# Exploring a minibinder interface on ZnuC

A loop phenylalanine, approached by two binder helices, is the landmark of this site on ZnuC, a zinc import ATP-binding protein from Actinomycetes. All structures and binding effects described here are computed, not measured.

Target sequence: MSQLRVSGLGASLGGRSVLEGVDLEVEAGELVGLIGPNGAGKTTLIRSILGLIPSSGSVETDGAIGYVPQRHEFAWDFPISVRDAVLQAVTVRRGLLGRARTPHFRAVEEALSLVGMRDLAKRPIGELSGGQRQRVLVARALAIRPAVLLLDEPFTGLDMPTQEMLMDLFRSLADGGRALLMTTHDLIGARAGCDRLYLLRRTIVASGTPADLADADPWIRAFDVRPDNPILDALGVRA

Starting 72-residue minibinder: DKYKKLFIFALFFLVNNYGSEDNKKYVMKRLKAFYKYFSKRDKDAAEKMKKAIELAKKDIKKIKKYLKKLLK

The predicted pose of the binder on its target:
């Protein structure tokens, strides 16, 4: 059963078409990668799904959508604790004058436990490593108890061991019944770790399991690379 | 204004979630941290935060009244 269904989605920025006729879906328990080159429309698609920019087509979801933005968009030097950063994500839904209640504090504790940050709850967010910062952003999204998580370039700027640990976290969250859609331009990591992939270049060029995407042609079209580009060998796809 | 929005958020967040005398130690610690943050970035926000600290020393509930005046 699809937790997120995007049908015929189109979007423009500054009068220029960025996305045309995008179709995708993510089921409960799936970790799905949305991959493509810089400028392919990945962040535009996420923002369109969230209703943050105008779009055509339809977006259907069965439950709340949690959004994990890129780390550089968050003010890490602001002097709040990990716990309060996550609490803020829950209380912002209640407006400026909203206050946290017992269920909100419980949701924060659950979210921090899910991402392995409970022991650092009192730590100022500015003292966190990049990987710990990423876990805080995930916890913020989890605290609203979403059915769907949208993760925007969660691996950027992180070393490989940290990326591996985060991929394990995302797998665990999907195994817990959530639908995860993550954008990335780490092609090898996405192919190795995701259940299904969508190759995006203004629209969906191809999609399927890693096995379904064993031919090189869809990758060549999506990334606009020459057939002899070394990335194709690294991906293990066939010409 | 970026710092005006952030300053208002910081005060409302503290008062709405921790605005009782039982949390005074925590609230004072946070207000001082916000003061230090704004002192490097926005002089007007820092002065308003300093006033919030002075009011909270007397009674945390006074921050709420102060914040309402700032929104007018």
């Amino acid at each position: 059963m699809s937790q997120l269904r995007v049908s015929g989605l189109g979007a423009s920025l500054g009068g220029r078409s960025v996305l045309e006729g995008v179709d995708l879906e993510v089921e409960a328990g799936e970790l799905v990668g949305l991959i493509g080159p810089n400028g392919a429309g990945k962040t535009t698609l996420i923002r369109s799904i969230l209703g943050l920019i105008p779009s055509s087509g339809s977006v259907e979801t069965d439950g709340a959508i949690g959004y994990v933005p890129q780390r550089h968009e968050f003010a890490w030097d602001f002097p709040i604790s990990v716990r309060d950063a996550v609490l803020q994500a829950v209380t912002v839904r209640r407006g400026l004058l909203g206050r946290a209640r017992t269920p909100h504090f419980r949701a924060v504790e659950e979210a921090l436990s899910l991402v392995g940050m409970r022991d650092l709850a009192k730590r100022p967010i500015g003292e966190l490593s990049g990987g710990q910062r990423q876990r805080v952003l995930v916890a913020r999204a989890l605290a609203i108890r979403p059915a769907v998580l949208l993760l925007d370039e969660p691996f950027t700027g992180l070393d490989m061991p940290t990326q591996e640990m985060l991929m394990d976290l995302f797998r665990s969250l999907a195994d817990g019944g959530r639908a995860l859609l993550m954008t990335t331009h780490d092609l090898i990591g996405a192919r190795a770790g995701c259940d299904r992939l969508y190759l995006l270049r203004r629209t969906i060029v191809a999609s399927g399991t890693p096995a379904d995407l064993a031919d090189a042609d869809p990758w060549i079209r999506a990334f606009d690379v020459r057939p002899d580009n070394p990335i194709l060998d690294a991906l293990g796809v066939r010409a | 204004d970026k710092y005006k929005k952030l300053f208002i958020f910081a005060l409302f967040f503290l008062v709405n979630n921790y605005g009782s005398e039982d949390n005074k130690k925590y609230v004072m610690k946070r207000l001082k941290a916000f003061y230090k943050y704004f002192s490097k970035r926005d002089k007007d926000a820092a002065e308003k935060m300093k006033k919030a600290i002075e009011l909270a020393k007397k009674d945390i509930k006074k921050i709420k009244k102060y914040l309402k005046k700032l929104l007018k």

Each round makes one replacement in the working design, the best binder so far.

## Round 1: R41M

What happens when methionine replaces Arg41 in the binder's second helix?

Prediction: R41M scores below the starting design. Arginine forms a salt bridge with target Asp77, which neutral methionine cannot do. That loss may be the cause, though the variant cannot be placed reliably.

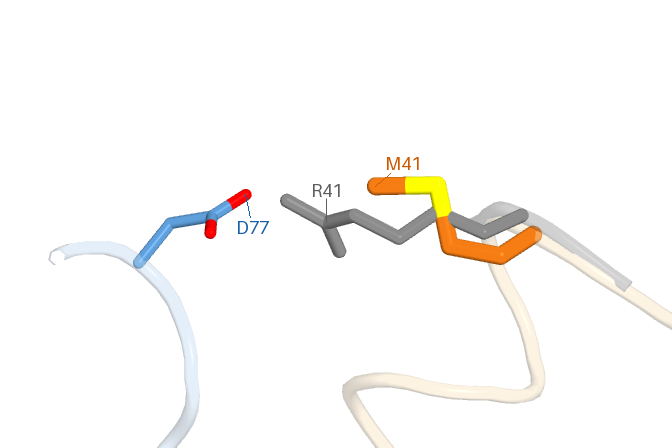
R41M near target Asp77, with the old side chain gray, the new one orange and target residues blue. Here and below, any dashes link polar atoms that lie close in one sampled model; the description keeps to bonds found in a majority of the models.

## Round 2: F13K

How does lysine fare in place of Phe13, in the binder's first helix?

Prediction: Predicted affinity decreases. The ring rests against target Asp84, Leu87 and Gln88. Lysine could in principle pair with the aspartate, but no dependable binding geometry emerges, suggesting that the ring's packing matters more.

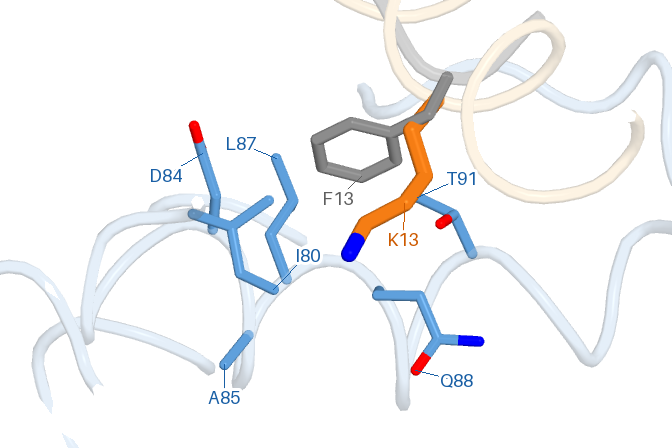
F13K overlaid on the earlier pose, with target Ile80, Asp84, Leu87 and Gln88.

## Round 3: N16T

What does threonine do at the binder's first-helix Asn16?

Prediction: N16T is inferior by the score. Asparagine hydrogen-bonds to the backbone of target Leu96 and touches Leu97. The shorter, branched threonine may not reach, although its position is uncertain.

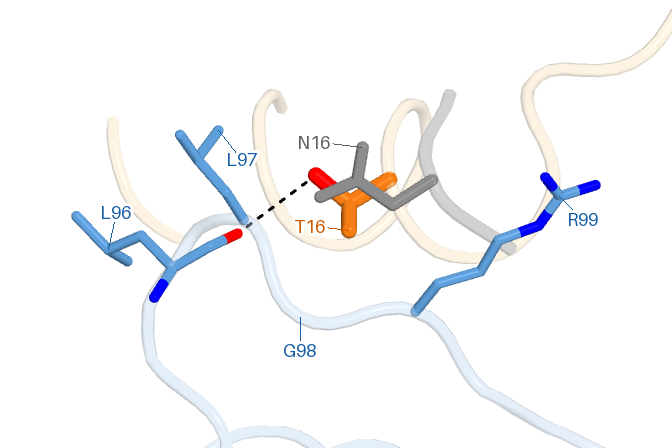
N16T beside target Leu96, Leu97, Gly98 and Arg99.

## Round 4: F38I

What if the binder's second-helix Phe38 becomes isoleucine?

Prediction: The variant is less likely to bind, by the model. Phe38 only grazes target Phe78, and the variant has no trustworthy placement, so the contacts leave this unexplained.

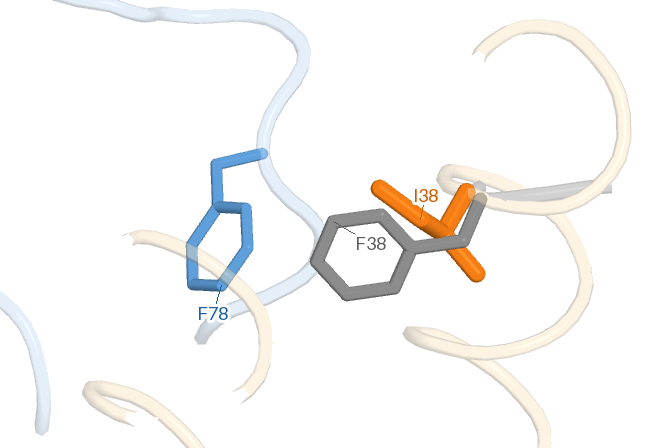
F38I overlaid on the earlier pose, with target Phe78.

## Round 5: F9E

How does glutamate compare with Phe9 in the binder's first helix?

Prediction: F9E scores below the working design, still the original sequence. Phenylalanine lies against target Phe78 and Gln88. Burying a charge there is probably costly, though the modelled complex is uncertain.

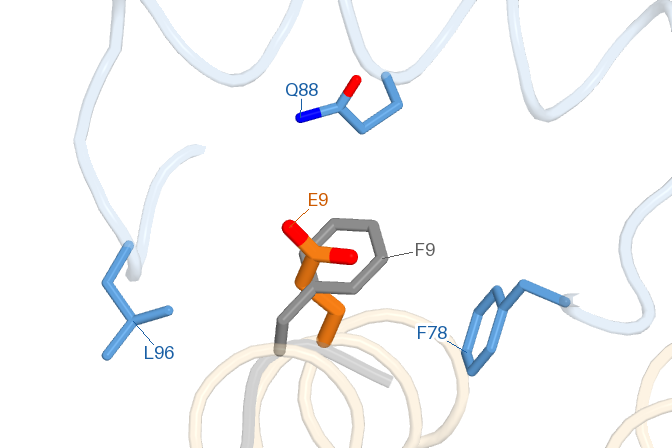
F9E overlaid on the earlier pose, with target Phe78, Gln88 and Leu96.

## Round 6: F12R

What follows from exchanging the binder's first-helix Phe12 for arginine?

Prediction: Predicted affinity increases, and F12R is carried forward. Phenylalanine leans on target Leu96 and Leu97. Arginine still touches Leu96 and adds hydrogen bonds to the target backbone at Thr91, Gly95, Leu96 and Gly98, and to the Thr91 side chain. Its guanidinium group probably suits the exposed carbonyls. Nearby packing also shifts, with binder Val15 meeting target Leu97.

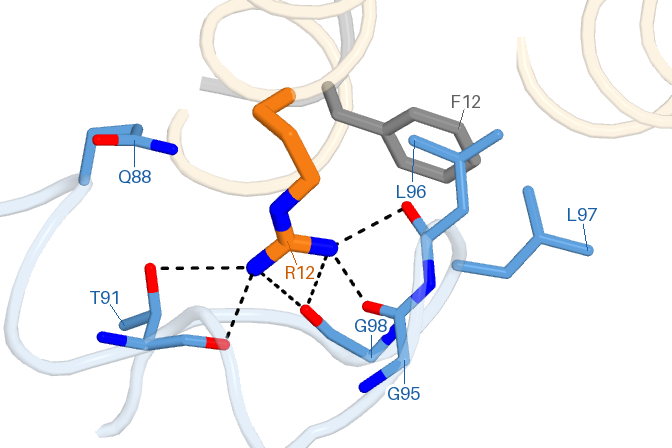
F12R with the old binder overlaid on the new pose, near target Thr91, Gly95, Leu96 and Gly98.

## Round 7: F13W

What is the effect of tryptophan at binder position 13?

Prediction: F13W is superior by the score and joins the working design. Both rings contact target Asp84, but tryptophan's indole NH also donates a hydrogen bond to it. Binder Arg30 gains a salt bridge to the same aspartate. These gains apparently outweigh hydrogen bonds lost at target Thr91 and Gly98.

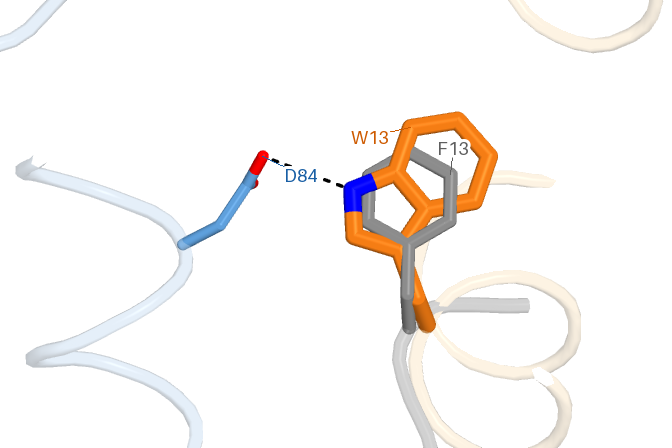
F13W beside target Asp84.

## Round 8: F9I

What happens with isoleucine in place of binder Phe9?

Prediction: F9I scores far below the working design. Phenylalanine spans target Phe78, Ile80 and Gln88, whereas the variant finds no convincing arrangement. In this sequence context, the smaller side chain may give too little support.

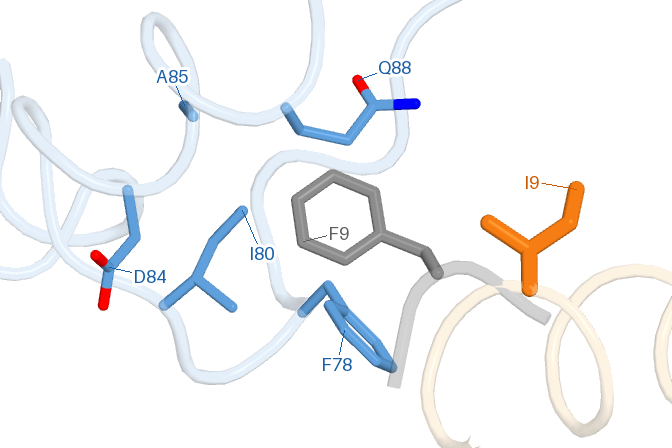
F9I near target Phe78, Ile80 and Gln88.

## Round 9: R30Q

How does glutamine fare at the binder's second-helix Arg30?

Prediction: The variant is more likely to bind, by the model, so R30Q stays. Glutamine preserves the hydrogen bond to the backbone of target Pro79, but gives up packing against that proline and the salt bridge to Asp84. The contacts do not explain the gain.

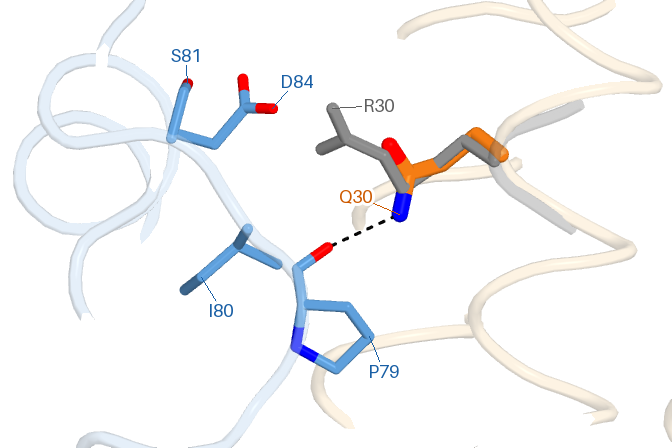
R30Q with target Pro79, Ile80, Ser81 and Asp84.

## Round 10: N16E

What if binder Asn16 becomes glutamate?

Prediction: Predicted affinity decreases. Asparagine now hydrogen-bonds to the backbone of target Ala100. Glutamate does too, and adds packing with Arg99 and Ala100. The cost of partly shielding its charge from water may exceed that benefit.

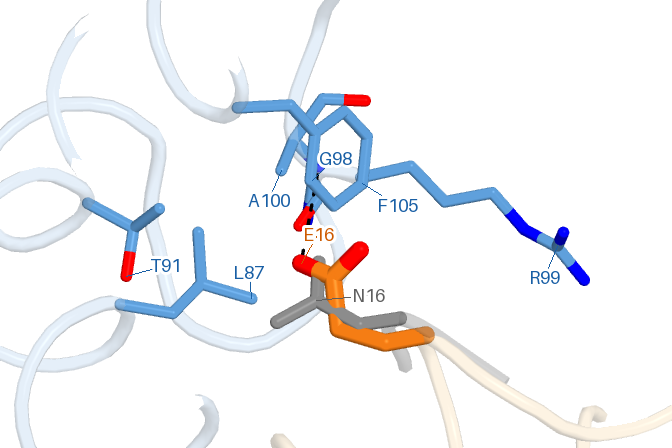
N16E near target Leu87, Thr91, Arg99 and Ala100.

## Round 11: R12W

How does tryptophan compare with the binder's Arg12?

Prediction: R12W is far inferior by the score. In the working design, arginine bonds to the target backbone at Thr91, Val92 and Gly95. Tryptophan instead lies against Leu87, Thr91, Leu96 and Leu97 and bonds to the Gly98 backbone, while binder Tyr18 loses its bond to target Arg99. Broader packing seems a poor substitute for arginine's polar network.

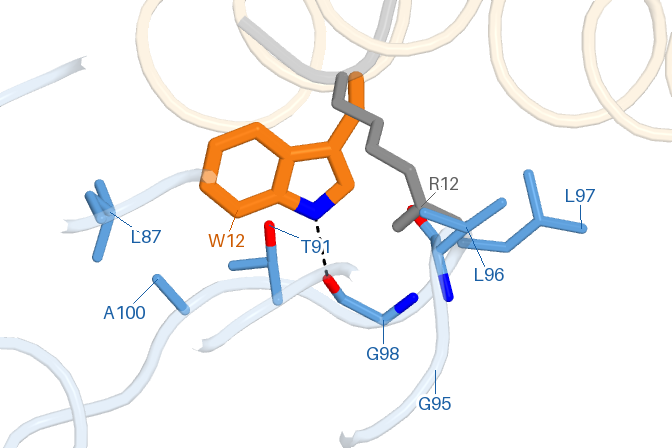
R12W among target Leu87, Thr91, Leu96, Leu97 and Gly98.

## Round 12: R12V

What does valine do at binder position 12?

Prediction: Predicted affinity decreases sharply. Valine retains contact with target Leu96, but its side chain cannot make arginine's hydrogen bonds. Binder Trp13, Val15 and Asn16 lose hydrogen bonds too, suggesting that arginine helps position its neighbours.

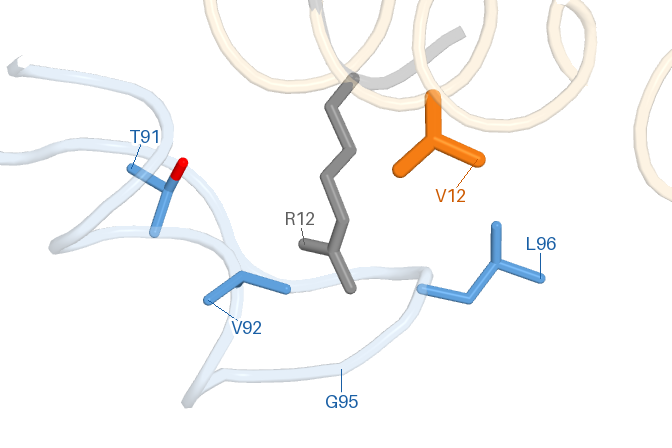
R12V with target Thr91, Val92, Gly95 and Leu96.

## Round 13: W13H

What comes of replacing binder Trp13 with histidine?

Prediction: W13H scores below the working design. Histidine touches target Asp84 without tryptophan's hydrogen bond, and binder Arg12 loses its bonds to the target backbone at Thr91 and Gly95. A bond gained between binder Tyr26 and target Asp84 apparently does not compensate.

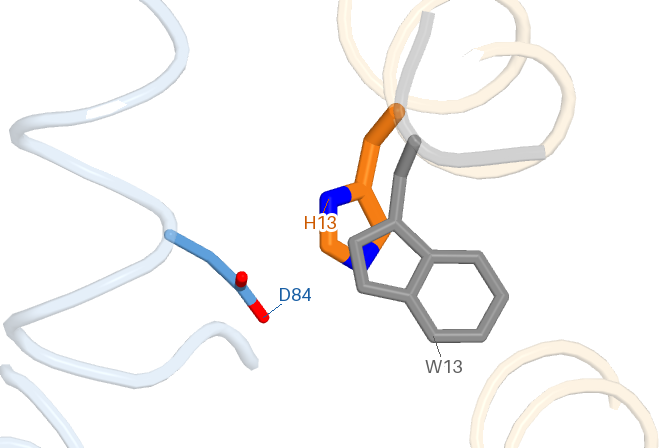
W13H beside target Asp84.

## Round 14: L6F

How does phenylalanine fare at the binder's first-helix Leu6?

Prediction: L6F is less likely to bind, by the model. Either side chain meets target Ala75 and Phe78, but binder Tyr18 and Tyr37 lose hydrogen bonds, and binder Phe38 parts from target Phe78. The bulkier ring may nudge the interface out of alignment.

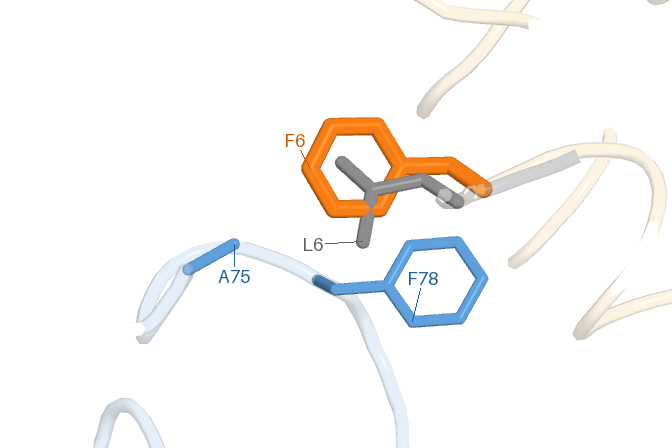
L6F with target Ala75 and Phe78.

## Round 15: Y18W

What if Tyr18, in a binder loop, becomes tryptophan?

Prediction: Y18W scores about level with the working design, and tyrosine remains. Both residues hydrogen-bond to target Arg99 through their own backbone, which may be why the choice of ring matters little.

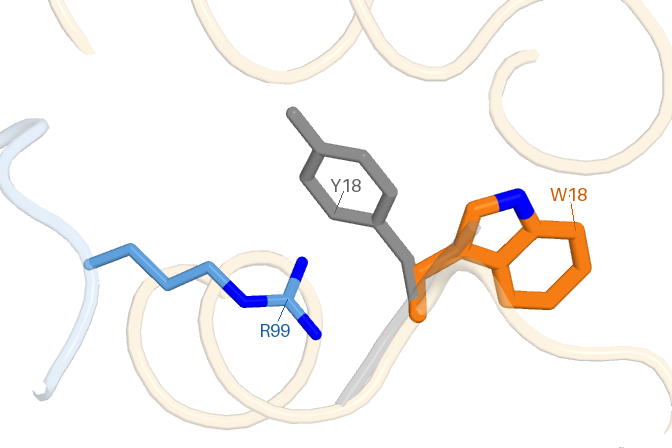
Y18W beside target Arg99.

## Round 16: F9I

What does isoleucine at binder position 9 do in the present working design?

Prediction: Predicted affinity increases, and F9I is kept. Isoleucine touches target Phe78 and Gln88 but gives up Ile80, while binder Asn16 gains packing against target Ala100. Only R30Q separates this variant from the one that scores so poorly in round 8. The effect may therefore depend on position 30, or reflect variability in the prediction; the contacts do not settle it.

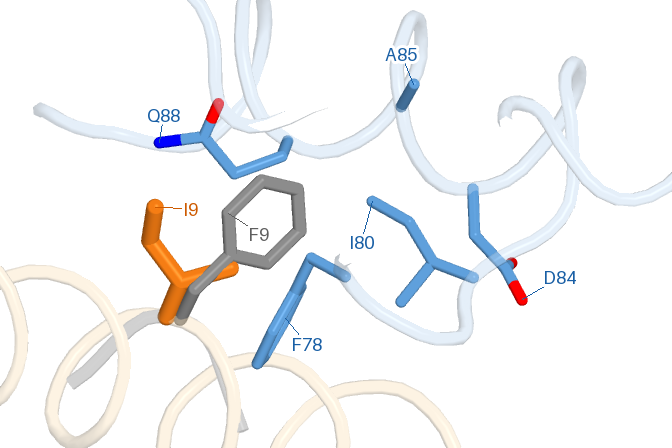
F9I near target Phe78, Ile80 and Gln88.

## What does this target want from a binder?

The best design combines F9I, F12R, F13W and R30Q. It scores far above the start, and its interface is predicted with confidence.

Final sequence: DKYKKLFIIALRWLVNNYGSEDNKKYVMKQLKAFYKYFSKRDKDAAEKMKKAIELAKKDIKKIKKYLKKLLK

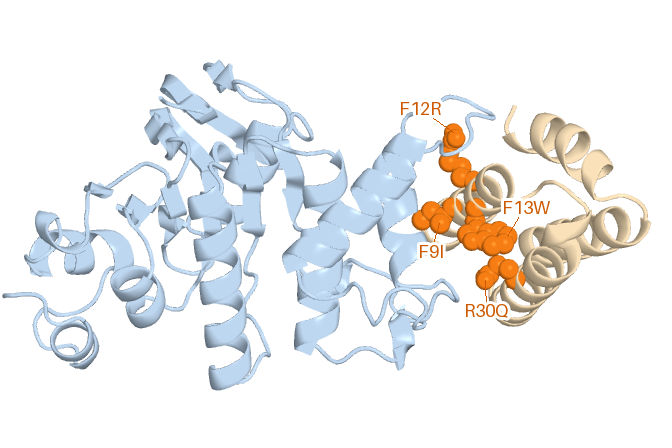
The whole final complex, with the target pale blue, the binder pale orange and side chains that differ from the start as orange spheres.

The predictions favor hydrogen-bond donors on the binder's first helix. Arginine at 12 reaches the target backbone around Gly95, its only remaining bonding partner in the final model, and tryptophan at 13 offers target Asp84 both a ring and an NH. At 16, asparagine is preferred to threonine or glutamate.

Around target Phe78 and Pro79, they favor a nonpolar surface formed by binder Leu6, Ile9, Ala33, Phe34, Tyr37 and Phe38, with the choice of isoleucine or phenylalanine at 9 apparently depending on context. Alongside, binder Gln30 bonds to the target's Pro79 backbone and binder Arg41 pairs with target Asp77. Binder Val15, Lys68 and Leu71 cover target Leu97, though these positions, like 33, 34 and 37, are untested.

The predictions argue against glutamate at 9, lysine or histidine at 13, phenylalanine at 6, isoleucine at 38 and methionine at 41, and strongly against trading the arginine at 12 for a hydrophobic side chain.